The starting design is an antibody Fv modelled against a fungal 30S ribosomal protein S6. Its heavy chain (HC) makes most of the contact, laying its loops across a helix and the neighbouring strands, while the light chain (LC) sits at the edge of the site.

Target: MPFYELVCISRARLSEPNLADLLRKTATQVMERGGVVRGFENMGEQALPYRMKRHQTYHSEGRYWLMHFDANPNTLTTMDAKLRVDPRVIRHTFIKLGSKLEDVVARPDKT

Starting design: VH: EVQLVESGGGLVQPGGSLRLSCAASGFSLELYFMSWVRQAPGKGLEWVSLINILEIASYADSVKGRFIISRDNSKNTLYLQMNSLRAEDTAVYYCARRGRGLAFDVWGQGTTVTVSS VL: DIQLTQSPSFLSASVGDRVTITCRASQGIGRYLAWYQQKPGKAPKLLIYGASSLQSGVPSRFSGSGSGTEFKLTISSLQPEDFATYYCQQSYSGTPFTFGQGTRLEIK

In silico complex, binder last:
């Protein structure tokens, strides 16, 4: 099962319960399809590198967060669709970190 | 200021129970995986339990069935209910926040639990 | 379970020395290794996450390297405040998460 990182920029100044709802819904999509969520990194509100238009609104700040998870590639299609239509999400990117156990663990030194 | 403060430690007899609390400030507890880590006197660090943002808990084998991690997001407080305590549970108990690199980036000062006759 | 073995368990060094502590994992853990510093009577403090990323507020004399099964923590020029116990911790697998046995660093 491949290992991924989701990089997500949410709308700035979401209430904590609203952000928690977004994180939980995203995690649930992974777990409902047999994946594993390893954790989140909460990186706070930051200025965007450029002004972004999303859902008919311009944004100059965003709330950055990451999710690390293991999932089948078809799960990403569902996650992408849900994140694209969520008005709280400015931008998201999936980064594939490994496709096999050996890709996510270092091989022992030659013996 | 991001801070975790543990409380509820003390002296308890074998077979007894104790509830630890960890008050979080400067961040919202419900946005993070939270953990308990303990350290027996003169020994290293041992992971005890973790609770994720879906309230799903996991436990070290040494405490399964005896300890219950929980949290109250409205009070921004993490709990560890410890039952059927044993002498080997004697330790300083830390609460810790899981952060970047999936490491524990914020720790409380610890609360001491002593299980002795 | 993933076992982490630190070497050495004990190290005596002088201020200004370069110090390296090694952590070996019983199986590959990618780059999911953290290093902590602990002084007597205090909580652990995160130094390095993701094998090599320096935590905010940690002096640049601390550095981490490695991936897979072998990792190193290096202090480039030892300062008086660096005498402590150091732990590695794997953040790859969460039942259980595991720590190394610790490396006690003392003044020579």
């Amino acid at each position: 099962m491949p290992f991924y990182e989701l990089v997500c920029i949410s709308r700035a100044r979401l209430s904590e319960p609203n952000l928690a709802d977004l994180l939980r819904k995203t995690a649930t999509q992974v777990m409902e399809r047999g994946g594993v969520v390893r954790g989140f990194e909460n990186m706070g509100e930051q200025a965007l590198p450029y002004r972004m238009k999303r859902h008919q609104t311009y944004h100059s700040e965003g709330r950055y967060w990451l999710m690390h998870f293991d999932a089948n590639p078809n799960t990403l299609t569902t996650m992408d669709a849900k994140l694209r239509v969520d008005p709280r999400v400015i931008r998201h990117t999936f980064i594939k970190l490994g496709s096999k156990l050996e890709d996510v663990v270092a091989r022992p030194d030659k013996t | 200021e991001v801070q975790l403060v543990e409380s509820g430690g003390g002296l308890v007899q074998p077979g007894g129970s104790l509830r630890l609390s960890c008050a979080a400030s400067g961040f919202s507890l419900e946005l993070y995986f939270m953990s308990w880590v303990r350290q027996a006197p003169g020994k290293g660090l041992e992971w005890v339990s973790l609770i994720n943002i879906l309230e799903i808990a996991s436990y070290a084998d040494s405490v399964k069935g005896r300890f219950i991690i929980s949290r109250d997001n409205s009070k921004n407080t993490l709990y560890l209910q410890m039952n059927s305590l044993r002498a080997e549970d004697t330790a300083v108990y830390y609460c810790a926040r899981r952060g970047r690199g999936l490491a524990f980036d914020v720790w409380g000062q610890g609360t001491t639990v002593t299980v002795s006759s | 379970d993933i076992q982490l073995t630190q070497s050495p368990s004990f190290l005596s060094a002088s201020v200004g020395d370069r110090v390296t502590i090694t952590c070996r994992a019983s199986q590959g853990i990618g780059r999911y290794l953290a290093w902590y510093q602990q002084k007597p009577g205090k909580a652990p403090k995160l130094l390095i996450y993701g094998a090599s990323s320096l935590q905010s507020g940690v002096p640049s004399r601390f550095s981490g390297s490695g991936s897979g099964t072998e990792f190193k923590l290096t202090i480039s020029s030892l300062q008086p405040e660096d005498f402590a116990t150091y732990y590695c911790q794997q953040s790859y697998s969460g039942t259980p998460f595991t720590f190394g046995q610790g490396t006690r660093l003392e003044i020579k």

All structures and changes in binding described here are computed, and none has been checked by experiment. Numbering runs sequentially along each chain, without an antibody scheme. Binder residues carry HC or LC, and all others belong to the target. Each step is compared with the current lead, initially the starting design.

Q: Step 1 combines HC L54Y, R98D and L102D. HC Leu54 in CDR-H2 rests on the target's Arg24 and Met31. In CDR-H3, HC Arg98 hydrogen-bonds to the Arg38 backbone, and HC Leu102 lies against Arg38 and Gly39. Is predicted binding up, down or flat?

A: Far down, with no reliable pose. Placing carboxylates where a hydrogen-bond donor and a hydrophobic side chain sat is plausibly costly, but the three effects cannot be separated.

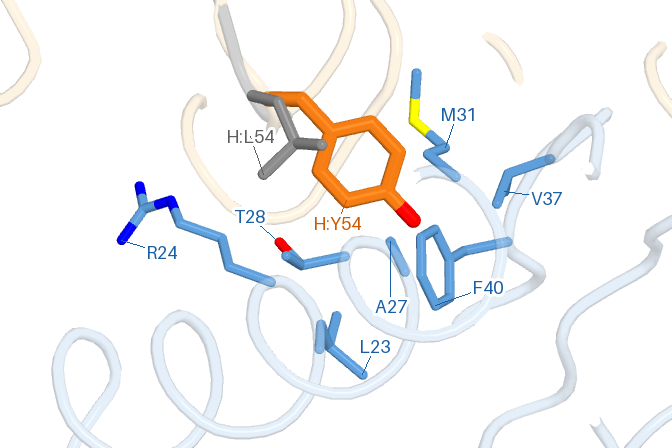
HC L54Y, laid onto the earlier pose near Arg24 and Met31, with the old side chain gray, the new one orange and target residues blue. In every panel, a dashed line is a polar contact in that particular model; only those that persist from model to model count as bonds in the text.

Q: Step 2 makes HC L102N alone, replacing the leucine against Arg38 and Gly39 with an amide. Does modelled binding survive intact?

A: No, it weakens sharply, and the complex cannot be placed with confidence. Asparagine is close to leucine in size, so this spot probably needs leucine's particular nonpolar surface.

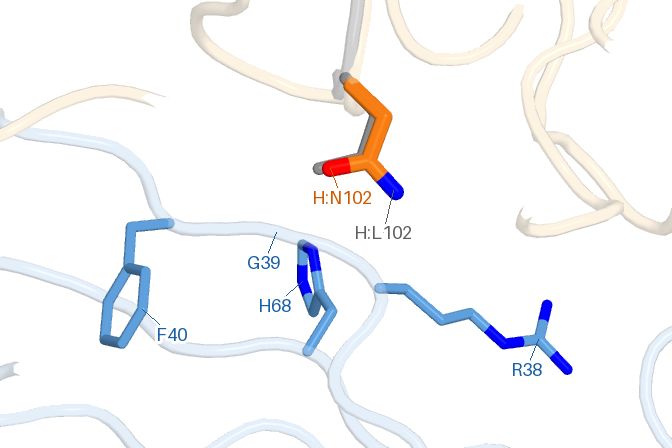
HC L102N beside target Arg38, Gly39, Phe40 and His68.

Q: Step 3 is HC Y32L in CDR-H1, where the tyrosine leans on Asn42. How well is this binder expected to bind?

A: Probably much less well than before. No dependable pose emerges, though a branched side chain may be a poor substitute for a flat ring against the Asn42 amide.

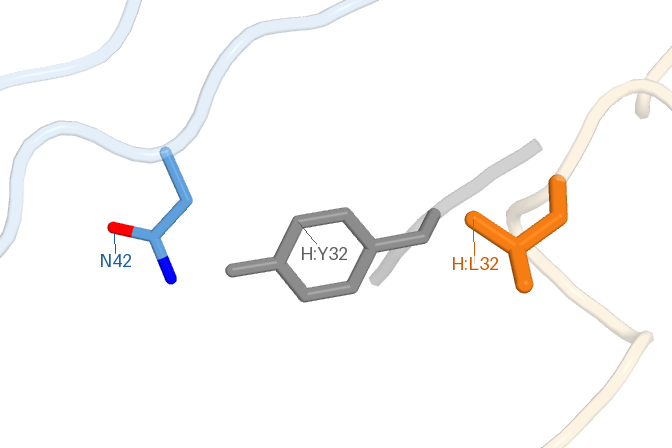
HC Y32L beside target Asn42.

Q: Step 4, HC L102I, swaps the leucine on Arg38 and Gly39 for its isomer. Would you estimate that this improves, impairs or maintains binding?

A: It is predicted to impair binding severely, leaving the pose uncertain. Isoleucine is similarly hydrophobic but branches nearer the backbone, which suggests that shape matters against this strand.

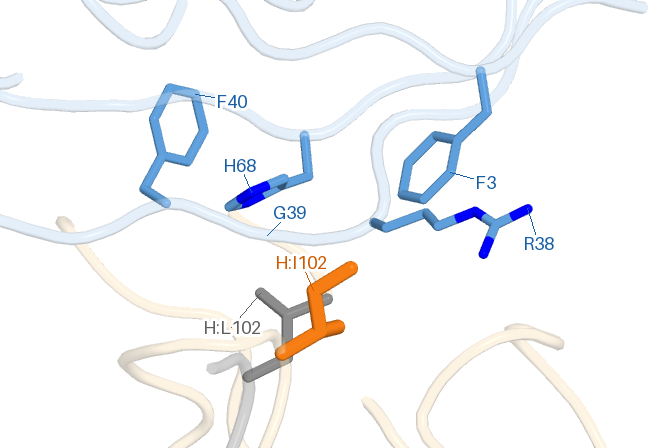
HC L102I with target Phe3, Arg38, Gly39 and His68.

Q: Step 5 is LC Y92N in CDR-L3, where the tyrosine grazes Arg38 and Leu101. Does it leave predicted binding intact?

A: No, it impairs it. LC Asn92 settles against Ala106, but that apparently does not make up for a large ring at the rim of the site.

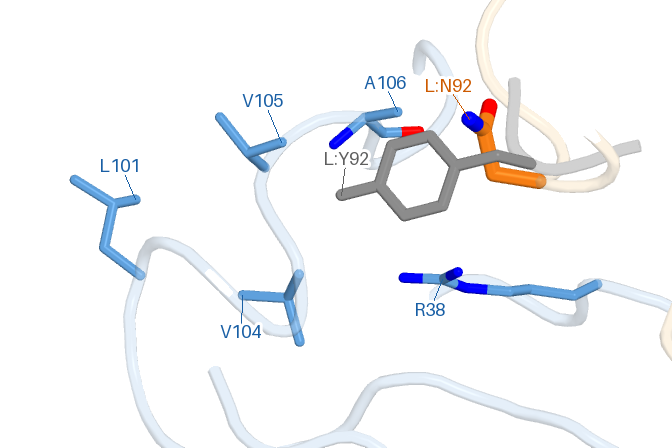
LC Y92N near target Arg38, Leu101 and Ala106.

Q: Step 6 pairs HC E30S with LC P96T. HC Glu30 in CDR-H1 touches Ala20 and forms a salt bridge with Arg24, while LC Pro96 in CDR-L3 has no lasting target contact. Will the target be bound less tightly?

A: No, about equally tightly by prediction, so the starting design remains the current lead. HC Ser30 only brushes Ala20 and Arg24, and LC Thr96 finds no partner. Elsewhere, LC Tyr32 gains packing and a hydrogen bond with His68, while HC Leu102 loses Arg38. The salt bridge may be dispensable, or gains may offset losses.

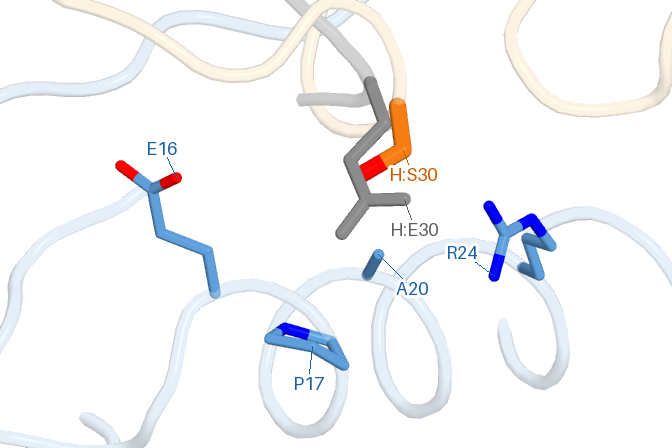
HC E30S near target Ala20 and Arg24.

Q: Step 7 combines HC Y32P and L102E, replacing the ring on Asn42 and the leucine on Arg38 and Gly39. Is computed binding up, down or flat?

A: Down by a wide margin, without a trustworthy pose. Proline constrains the backbone and glutamate brings charge to a packing position. Either could be responsible, since both sites have already proved sensitive.

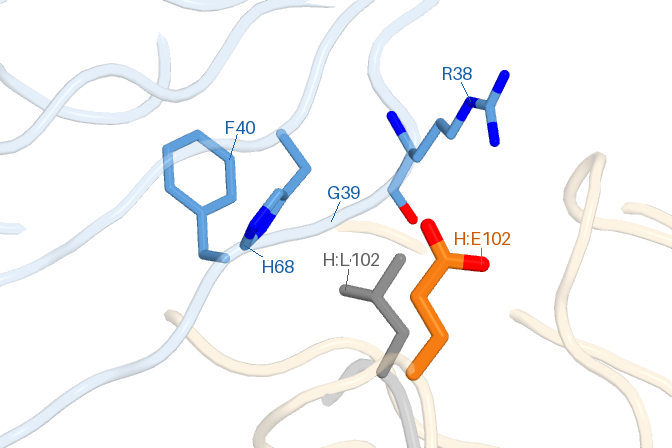
HC L102E, laid onto the earlier pose beside target Arg38, Gly39 and His68.

Q: Step 8 makes HC I53L and L54F in CDR-H2. HC Ile53 nestles against Leu23, Arg24 and Phe40, with a backbone hydrogen bond to Arg24, and HC Leu54 meets Arg24 and Met31. Does predicted binding survive intact?

A: No, it weakens. HC Leu53 keeps the same partners, and HC Phe54 adds Ala27 and Thr28. However, HC Arg71 now lies close to the target's Arg24. Charge repulsion or a poorer fit on the helix may outweigh the extra packing.

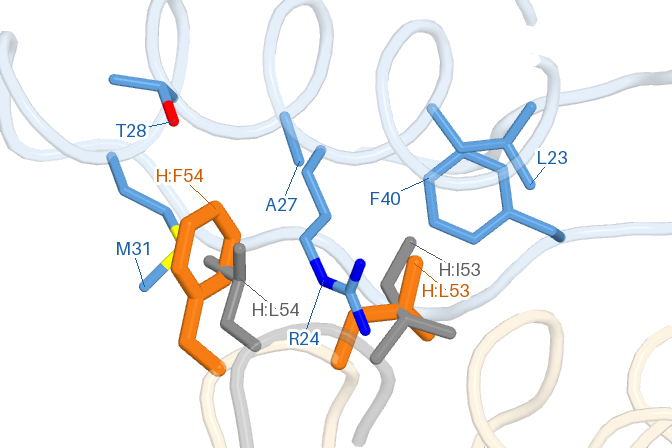
HC I53L and L54F with target Leu23, Arg24, Ala27, Thr28, Met31 and Phe40.

Q: Step 9 makes LC G30L and Y32F in CDR-L1. LC Gly30 has no regular partner, and LC Tyr32 rests on Phe3. How well is this binder expected to bind?

A: Probably better than before, and it becomes the current lead. LC Leu30, LC Phe32 and LC Tyr92 all gather on Phe3, and LC Phe32 also reaches His68, although HC Arg100 loses Glu41. A fuller hydrophobic cluster around Phe3 is the likely benefit, with the credit belonging to the pair.

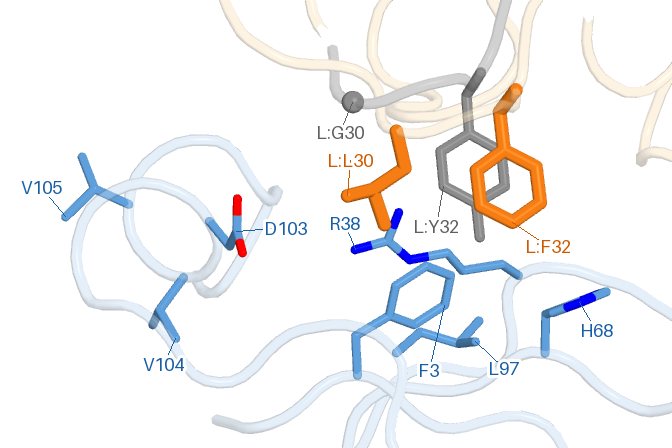
LC G30L and Y32F near target Phe3, His68, Leu97 and Asp103.

Q: Step 10 pairs HC R100L with LC T95E. HC Arg100 in CDR-H3 lies on Met43, while LC Thr95 in CDR-L3 makes no stable contact. Would you estimate that this improves, impairs or maintains binding?

A: It is predicted to improve binding, and both mutations are kept. HC Leu100 only skims Glu41, Asn42 and Met43, and LC Glu95 remains unengaged, so the contacts do not explain the gain.

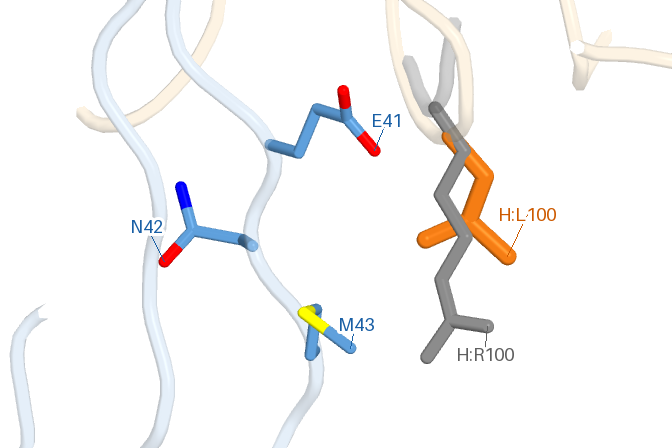
HC R100L beside target Glu41, Asn42 and Met43.

Q: Step 11 combines HC G99A with LC E95D. HC Gly99 in CDR-H3 lightly touches Phe40 and Glu41, while LC Glu95 has no consistent partner. Does this leave modelled binding intact?

A: No, it impairs it greatly. Contacts at both positions look unchanged, though HC Phe33 gains Val37 and HC Leu31 loses its backbone hydrogen bond to Asn42. These shifts do not clearly explain the drop. The loop may need glycine's flexibility or small size, but that mutation is not isolated.

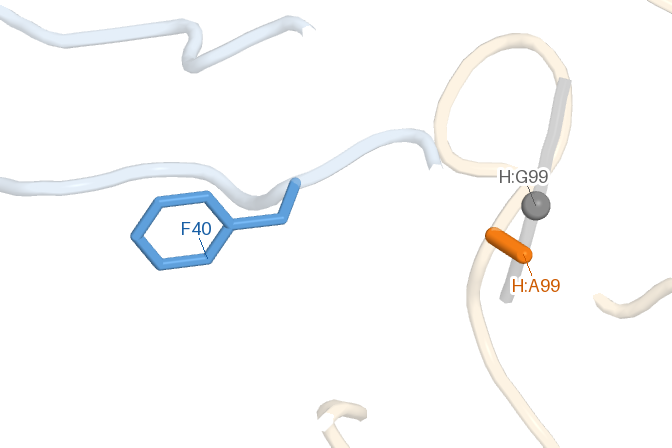
HC G99A beside target Phe40.

Q: Step 12 is LC G94I, at a CDR-L3 glycine with no persistent target contact. Will the target be bound less tightly?

A: No, about equally tightly in the model. LC Ile94 reaches Arg38, but the contact seems to add little by itself, and the current lead stands.

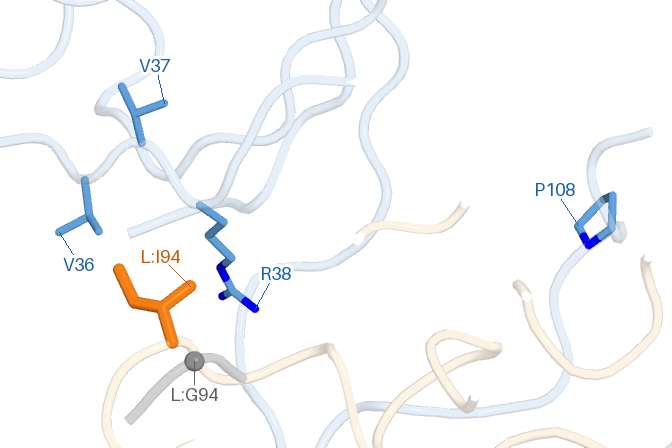
LC G94I near target Val36, Val37 and Arg38.

Q: Step 13, LC S93A, removes a hydroxyl from a CDR-L3 serine that has no firm contact. Is predicted binding up, down or flat?

A: Essentially flat, and the mutation is not kept. LC Ala93 is likewise unengaged, suggesting that the hydroxyl contributes little.

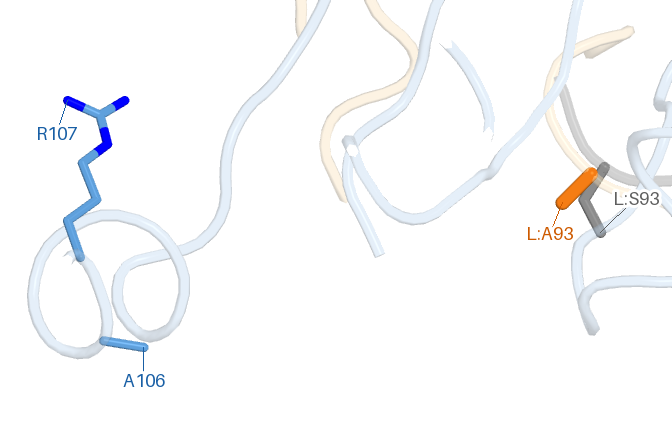
LC S93A with target Ala106 and Arg107.

Q: Step 14 combines HC S58Y in CDR-H2, LC S53T in CDR-L2 and LC G94I. None of the old residues holds a contact with the target. Does computed binding survive intact?

A: Yes, and it improves, so all three enter the current lead. HC Tyr58 grazes Met31, LC Ile94 lies against Arg38, and LC Thr53 has no regular partner. HC Phe33 gains Val37, while HC Leu31 loses its backbone hydrogen bond to Asn42. Since LC G94I alone is neutral, the gain probably needs at least one of the other mutations.

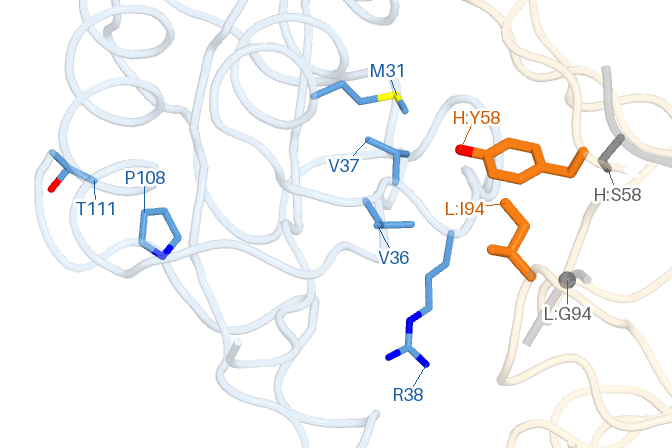
LC G94I and HC S58Y near target Met31, Val37 and Arg38.

Q: Step 15, LC S93T, adds a methyl group to the unengaged CDR-L3 serine. How well is this binder expected to bind?

A: Probably about as well as before, so serine stays. LC Thr93 just brushes Arg38. Together with the alanine result, this suggests a position tolerant of small side chains.

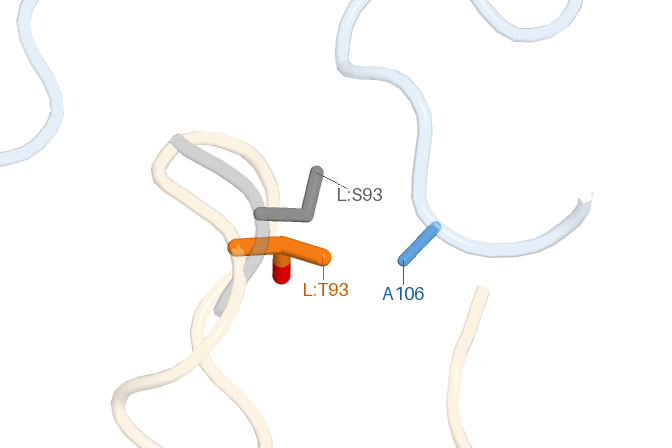
LC S93T near target Ala106.

Q: Step 16 is LC F97L, at a CDR-L3 phenylalanine without lasting target contact. Would you estimate that it improves, impairs or maintains binding?

A: It is predicted to improve binding and is carried forward. LC Leu97 does not engage the target either, so direct contacts offer no explanation. This position typically lies where the two variable domains meet, and a smaller residue might let their loops settle differently.

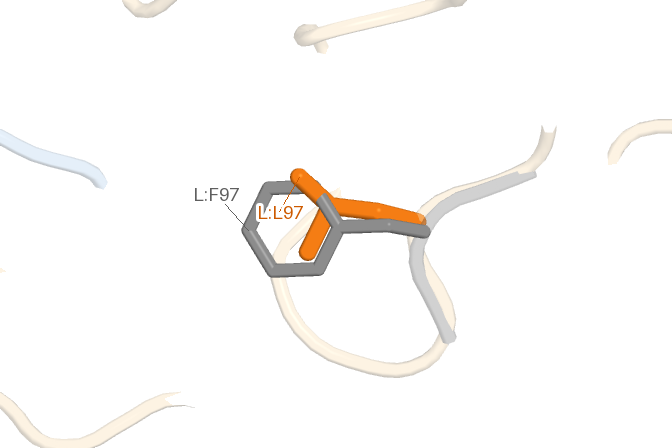
LC F97L, with no target residue close enough to be drawn.

Q: Step 17 pairs HC F33Y with LC I94G. HC Phe33 in CDR-H1 covers Val37, Arg38, Gly39 and Phe40, and LC Ile94 touches Arg38. Does this leave predicted binding intact?

A: No, it impairs it severely, with no reliable pose, and neither mutation is kept. The glycine and isoleucine exchange matters little in step 12, so HC F33Y is the likelier cause, perhaps because its hydroxyl crowds the strand. That comparison involves an earlier lead, so the inference is tentative.

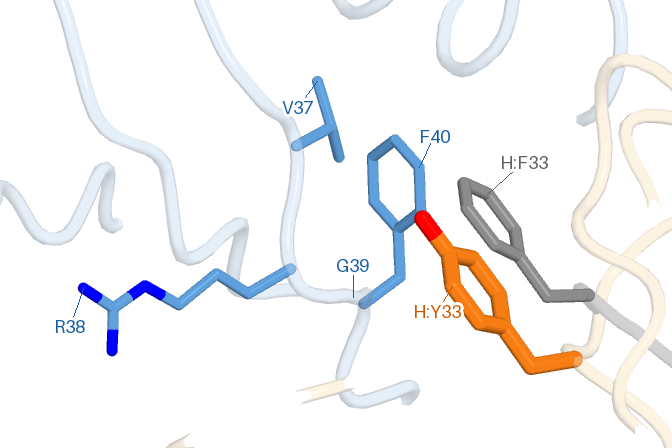
HC F33Y against target Val37, Arg38, Gly39 and Phe40.

The best design overall is the lead from step 16, carrying HC S58Y and R100L with LC G30L, Y32F, S53T, G94I, T95E and F97L. Its interface is modelled with confidence, and it is predicted to bind far better than the starting design.

Final design: VH: EVQLVESGGGLVQPGGSLRLSCAASGFSLELYFMSWVRQAPGKGLEWVSLINILEIAYYADSVKGRFIISRDNSKNTLYLQMNSLRAEDTAVYYCARRGLGLAFDVWGQGTTVTVSS VL: DIQLTQSPSFLSASVGDRVTITCRASQGILRFLAWYQQKPGKAPKLLIYGASTLQSGVPSRFSGSGSGTEFKLTISSLQPEDFATYYCQQSYSIEPLTFGQGTRLEIK

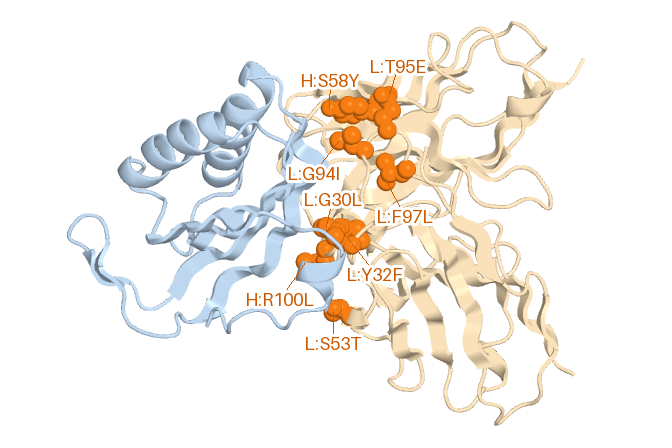
The whole final complex, with the target pale blue, the binder pale orange and the side chains that differ from the start as orange spheres.

The predictions favor a close fit along the target strand from Val37 to Asn42. HC Phe33 supplies a plain aromatic ring there, and HC Leu102 a shape that even isoleucine cannot replace. Hydrogen bonds join HC Arg98 to the Arg38 backbone, the HC Gly101 backbone to Glu41, and HC Tyr32 to Asn42. On the helix, the favored design uses the aliphatic side chains of HC Leu31, Ile53, Leu54 and Ile56, while the salt bridge from HC Glu30 to Arg24 appears more negotiable.

Around the target's Phe3, the predictions favor hydrophobic cover from LC Leu30, Phe32 and Tyr92, flanked in the final model by a salt bridge from LC Arg31 to Glu5. They also prefer leucine to phenylalanine at LC 97, away from direct contact. They argue against replacing HC Leu102 or removing the rings of HC Tyr32 and LC Tyr92. With less certainty, because those mutations come in combinations, they also discourage a hydroxyl on HC Phe33, a side chain on HC Gly99, an acid at HC 98 and aromatic bulk at HC 54.